Designing a nanobody against 2-hydroxymuconate tautomerase

How does a binder cover a surface where charged and oily side chains sit side by side? This site on bacterial 2-hydroxymuconate tautomerase mixes arginines and acidic residues with leucines and prolines, mostly in helices and loops. Burying nonpolar surface is generally favorable, but burying a charge without a partner is costly.

All structures and binding effects described here are computed predictions, and none has been measured.

Target sequence: MPVIICECKVGIEASVKAELASEFTKAIREIILSPLDLISVVFHESTSENTYRSGEPTSETLLFCHIRDGRSDGAILSLAKKVSLIWSTSTGQPEDEVEVLVTQYPAKFVVRDGERLPEAPRV

Starting nanobody: EVQLVESGGGLVQPGGSLRLSCAASGFTFSSALMSWVRQAPGKGLEWIGEIDTVGGTYYNPSLKSLVTISRDNSKNTLYLQMNSLRAEDTATYYCTALVPSDGESYIAKEYWGQGTTVTVSS

In silico complex, binder last:
Amino acid sequence: MPVIICECKVGIEASVKAELASEFTKAIREIILSPLDLISVVFHESTSENTYRSGEPTSETLLFCHIRDGRSDGAILSLAKKVSLIWSTSTGQPEDEVEVLVTQYPAKFVVRDGERLPEAPRV
Amino acid sequence: EVQLVESGGGLVQPGGSLRLSCAASGFTFSSALMSWVRQAPGKGLEWIGEIDTVGGTYYNPSLKSLVTISRDNSKNTLYLQMNSLRAEDTATYYCTALVPSDGESYIAKEYWGQGTTVTVSS
């Protein structure tokens, strides 16, 4: 953890997903100082009838950034803005169709290899 | 001026052990994510592992049993302990620092040392 989950539409080429994963990983490492080994990127592609906004079908993309507690509001905002821009740049989808959410978790409630994670770097 | 200076490299016999040091200056050492990376002759960069600001360590799975990373914040020094060395561990070993920025972008800056050479030969 961190984990970015992309709720997006089908049709993204594998090479574009690889580019997105690389750029998201770089942004997470550089903005919130996460160890490279802890960073995951996940793609959930769906068809058009599976996403709604204002009660209507939409091609909107939702990007969920799950991170540990301890980062400043400024760093969190910078990460969210960068994630939106990376998505738009790599896919061509305009940023007004992209929404980024950041959810924070107590490090002690995240488990990897049977152990709780340590506190996140403060930034 | 940020500086990272590696030391402790040299010639070692197969099966031997070696401890590398990285002396840091020009930034708040305790606030940086510190890493070791190596490059064997004619090959690309290989991430060895890193230690975060709270002492969490993370390793390349292929090297996990052979290396230990530690830091001493009172001495501004990063360490790499290597055991059971083999010829394939012959490389230049680099210290890196990811230093937080308080600028509007919040993008940390990455710094590299010049490296220290380890040669494993019988």

Numbering runs sequentially along each chain rather than following an antibody scheme. Each design is built from and compared with the working design, the best so far.

1. Q: What does p.Tyr106Asn do in the binder's CDR3?
A: It is predicted to be damaging. Tyr106 rests against the target's helical Gly74, Ala75 and Ser78, while the mutant cannot be placed reliably. Asparagine is probably too small and polar to cover that patch as a ring does.

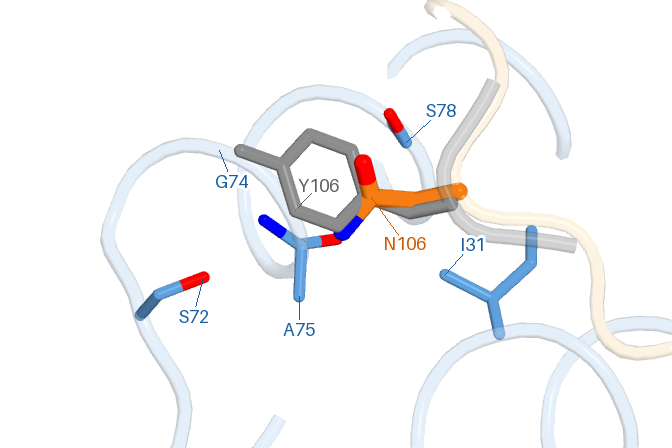
The p.Tyr106Asn site, with the old side chain gray, the new one orange, and target residues including Gly74, Ala75 and Ser78 blue. These views use one predicted model apiece and draw its polar contacts as dashes; a bond that most other predictions lack is treated as absent in the text.

2. Q: How does p.Glu50Met in CDR2 fare with p.Ser105Thr and p.Ile107Leu in CDR3?
A: This design is predicted to bind worse, and its position is uncertain. Glu50 normally forms a salt bridge with target Arg29, Ser105's backbone hydrogen-bonds to target Ser78, and Ile107 lies against target Glu30 and Ile31. Methionine cannot supply the charge, though any of the mutations could contribute.

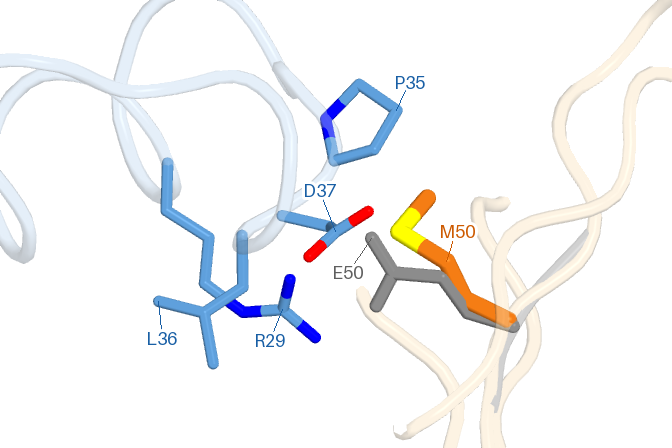
The p.Glu50Met mutation overlaid on the earlier pose, near target Arg29, Pro35 and Leu36.

3. Q: What about p.Thr53Phe in CDR2?
A: Worse binding is predicted. Thr53 only grazes target Pro121, and the mutant has no dependable bound arrangement. A phenyl ring may be too bulky beside this target loop.

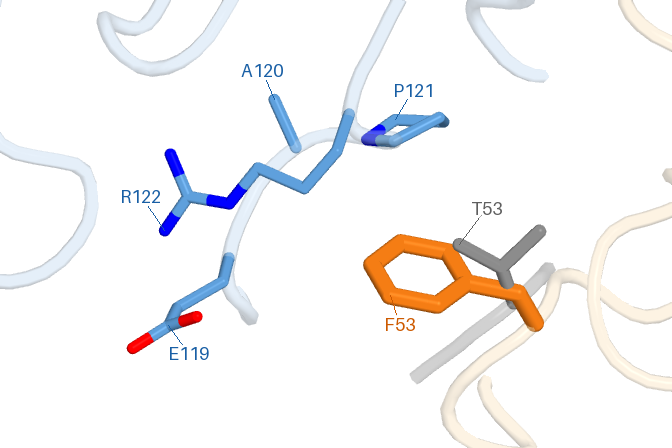
The p.Thr53Phe site beside target Glu119, Ala120, Pro121 and Arg122.

4. Q: What follows from p.Ser31Leu in CDR1 plus p.Glu50Phe and p.Asp52Ile in CDR2?
A: The combination is predicted to be severely damaging. Ser31 and Asp52 merely brush the target, whereas Glu50 pairs with its Arg29. With all three nonpolar, no convincing complex emerges. Losing the salt bridge is a plausible cause, but is not isolated here.

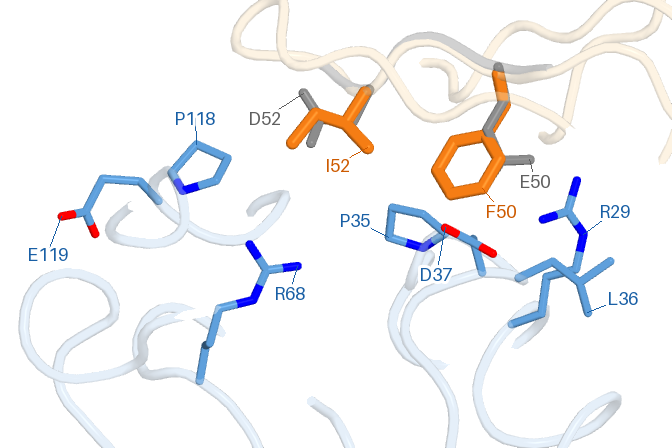
The p.Glu50Phe and p.Asp52Ile mutations overlaid on the earlier pose, with target Arg29, Pro35 and Glu119.

5. Q: How does CDR3 respond to p.Ser105Asn, p.Ile107Asp and p.Lys109Met?
A: The design is predicted to bind worse, with no trustworthy placement. Lys109 has no lasting target contact to lose, and Ser105 bonds through its backbone. Aspartate at 107 would replace nonpolar packing with a negative charge near target Glu30, making it a suspect, though an unproven one.

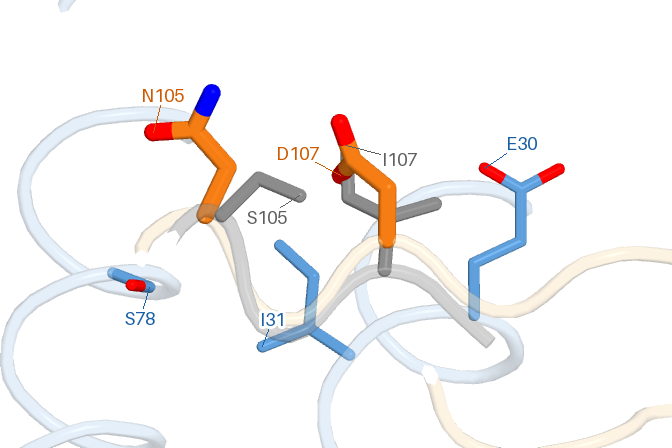
The p.Ile107Asp and p.Ser105Asn sites with target Glu30, Ile31 and Ser78.

6. Q: What is the effect of p.Pro100Phe in CDR3?
A: Predicted binding gets worse. Pro100 leans on target Leu33, and the mutant's contacts are unresolved. Proline restricts the backbone, so replacing it may disturb the loop's shape.

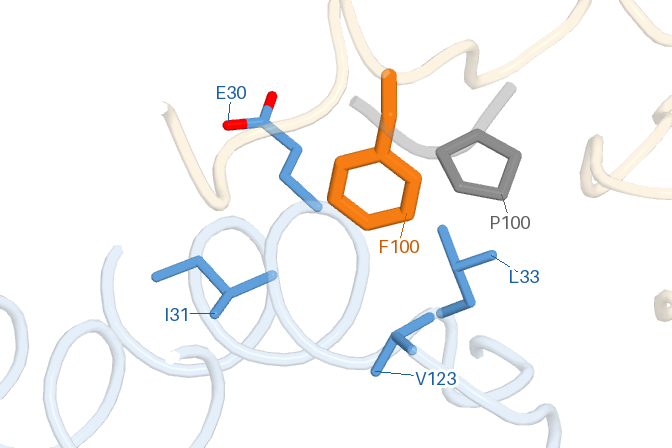
The p.Pro100Phe site with target Glu30, Ile31, Leu33 and Val123.

7. Q: What happens when p.Glu50Asp and p.Tyr58Glu in CDR2 join p.Ala108Phe in CDR3?
A: They are predicted to bind far worse together, leaving no credible pose. Aspartate has less reach toward target Arg29, and glutamate removes the ring covering target Pro35 and Leu38. Phenylalanine may crowd the backbone hydrogen bond between binder Ala108 and target Glu30. These possible costs cannot be separated.

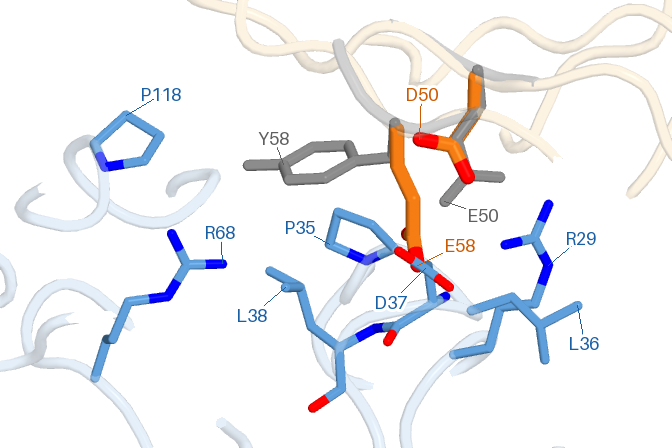
The p.Tyr58Glu and p.Glu50Asp mutations overlaid on the earlier pose, with target Arg29, Pro35 and Leu38.

8. Q: What does p.Leu33Ile do in the binder's CDR1?
A: It is predicted to be advantageous, and becomes the working design. The leucine only skims the target, whereas isoleucine settles against target Leu33 and Pro121, perhaps because it branches nearer the backbone. Binder Asp52 now also meets Pro121, and Thr53 hydrogen-bonds to the backbone of target Arg122, although Pro100 loosens its contact with target Leu33.

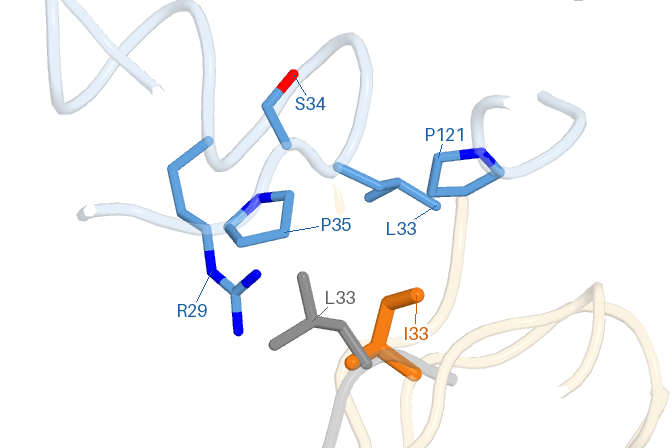
The binder's p.Leu33Ile site with target Arg29, Leu33, Pro35 and Pro121.

9. Q: How does p.Asp52Gly in CDR2 fare?
A: It is predicted to be damaging. Glycine gives up Asp52's packing against target Pro121, and neighboring Thr53 loses its hydrogen bond to target Arg122. Added flexibility may unsettle this part of the loop.

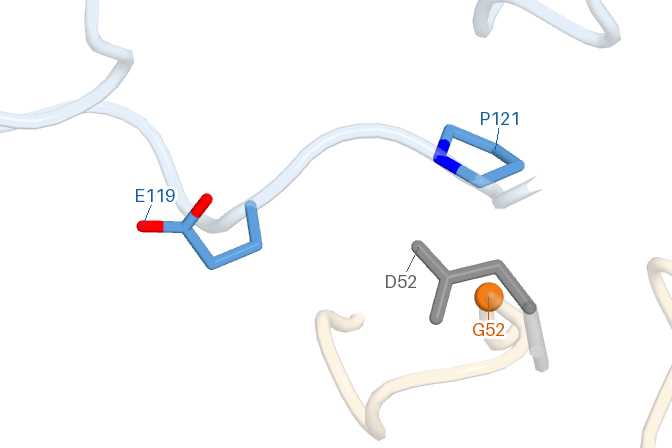
The p.Asp52Gly site with target Glu119 and Pro121.

10. Q: What comes of p.Ile33Glu in CDR1?
A: Far worse binding is expected. Ile33 nestles against target Leu33 and Pro121, while the glutamate version finds no reliable fit. These nonpolar neighbors probably offer a carboxylate little in exchange for the water it sheds.

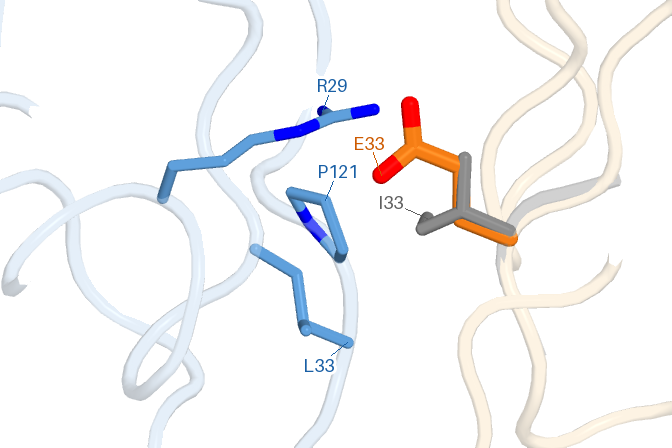
The p.Ile33Glu mutation overlaid on the earlier pose, near target Arg29, Leu33 and Pro121.

11. Q: What about p.Val54Lys and p.Gly56Ala in CDR2 with p.Gly103Ser in CDR3?
A: This design is predicted to bind far better, and all three mutations enter the working design. Val54's packing against target Glu119 gives way to a Lys54 hydrogen bond with the backbone of target Ala120, despite the nearby positive charge of target Arg122. Ala56 reaches target Pro118, where glycine has no stable contact, while position 103 stays unengaged. Binder Thr53 takes over from Asp52 against target Pro121 and loses its bond to Arg122. The CDR2 contacts may explain the gain, but no mutation is tested alone.

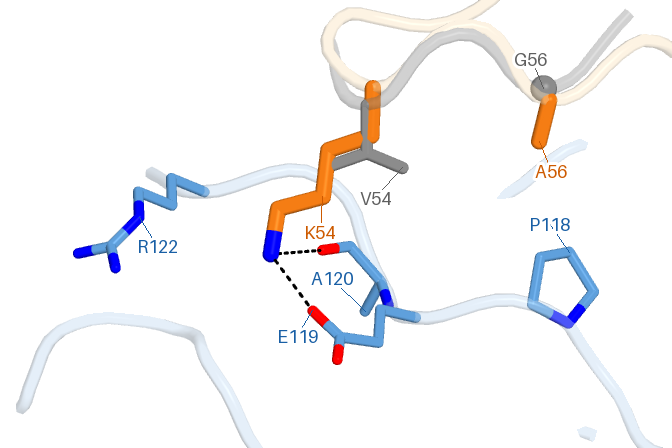
The p.Val54Lys and p.Gly56Ala sites with target Pro118, Glu119, Ala120 and Arg122.

12. Q: How does p.Ser105Phe in CDR3 affect the design?
A: It is predicted to be highly damaging. Both residues make the same backbone hydrogen bond to target Ser78, so the contacts do not explain the drop.

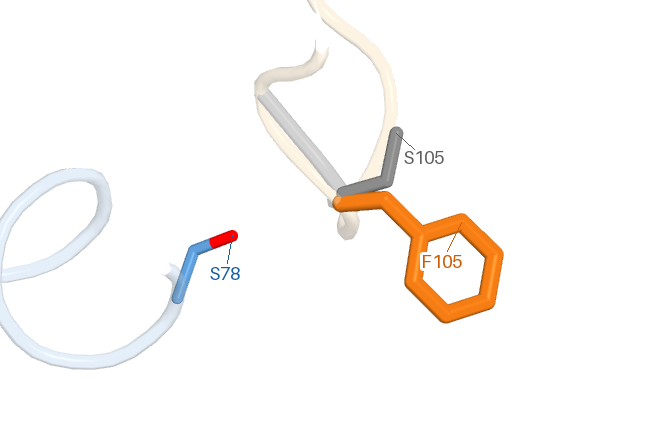
The p.Ser105Phe site beside target Ser78.

13. Q: What happens with p.Tyr106Lys in CDR3?
A: The mutant is predicted to bind far worse. Tyrosine covers target Gly74, Ala75 and Ser78, but the lysine design cannot be positioned with confidence. Together with the asparagine result, this suggests that these small helical residues suit a broad, flat ring.

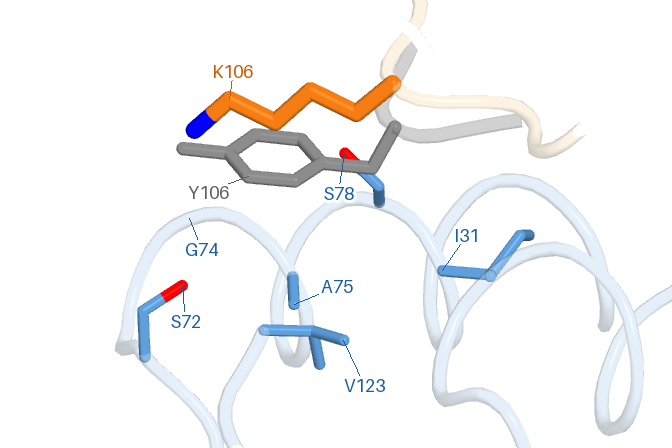
The p.Tyr106Lys site with target Ser72, Gly74, Ala75 and Ser78.

14. Q: What does p.Glu50Ile do in CDR2?
A: A large loss of binding is predicted. Glu50 pairs with target Arg29 and touches target Pro35, whereas isoleucine yields no well-defined complex. This mutation isolates position 50 and supports the inference that Arg29 needs its acidic partner.

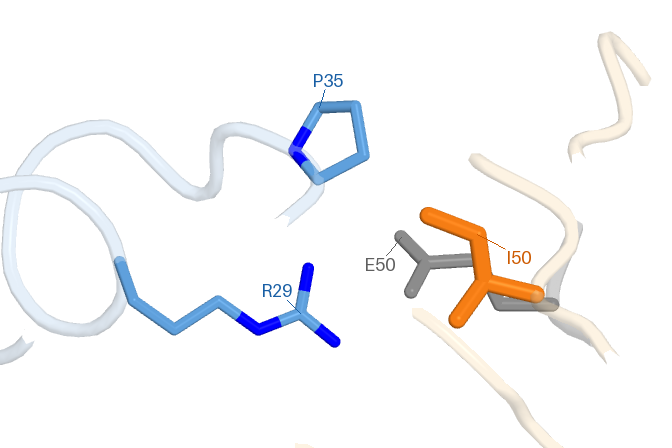
The p.Glu50Ile mutation overlaid on the earlier pose, beside target Arg29 and Pro35.

15. Q: How does p.Pro100Met in CDR3 fare?
A: It is predicted to be strongly damaging. Methionine presses against target Leu33, which proline now only brushes. Binder Trp47 gains contact with target Asp37, and Tyr58 with target Arg68 and Pro118. However, binder Thr53, Ser105 and Ile107 lose their respective contacts with target Pro121, Ser78 and Glu30. As with phenylalanine, removing proline may reshape the loop at the wider interface's expense.

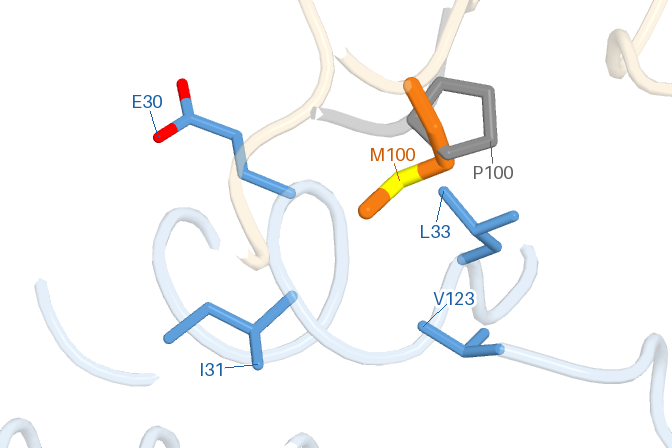
The p.Pro100Met site with target Glu30, Ile31, Leu33 and Val123.

The best overall is design 11, carrying p.Leu33Ile, p.Val54Lys, p.Gly56Ala and p.Gly103Ser. It is predicted to bind far better than the start, with moderate confidence in its modelled interface.

Final nanobody: EVQLVESGGGLVQPGGSLRLSCAASGFTFSSAIMSWVRQAPGKGLEWIGEIDTKGATYYNPSLKSLVTISRDNSKNTLYLQMNSLRAEDTATYYCTALVPSDSESYIAKEYWGQGTTVTVSS

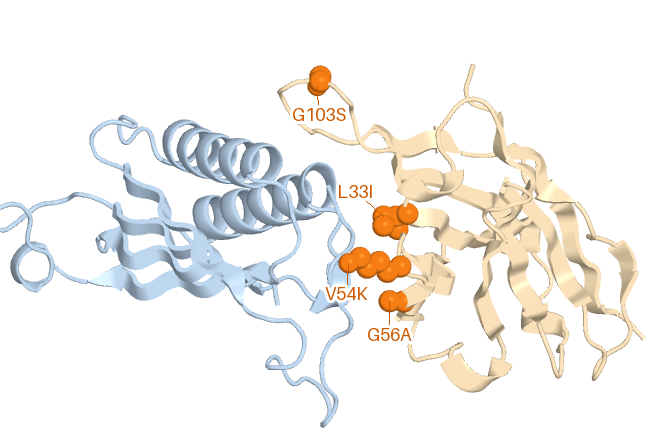
The whole final complex, target pale blue and binder pale orange, with side chains that differ from the start as orange spheres.

What does this target want? The predictions favor a glutamate at binder position 50 facing target Arg29, with nonpolar packing nearby: Ile33 against target Leu33 and Pro121, Tyr58 against Pro35 and Leu38, and Leu98 against Arg29 and Leu33. Along the target's Pro118 to Arg122 loop, they favor compact Thr53 and Ala56 together with hydrogen-bonding Lys54.

In CDR3, the favored design keeps aromatic Tyr106 and nonpolar Ile107 against the target's helices, small Ser105 and Ala108 making backbone hydrogen bonds, and proline at 100. The predictions argue against nonpolar replacements at binder position 50, acid at 33, glycine at 52, losing the ring at 106, and added bulk at 53, 100 or 105.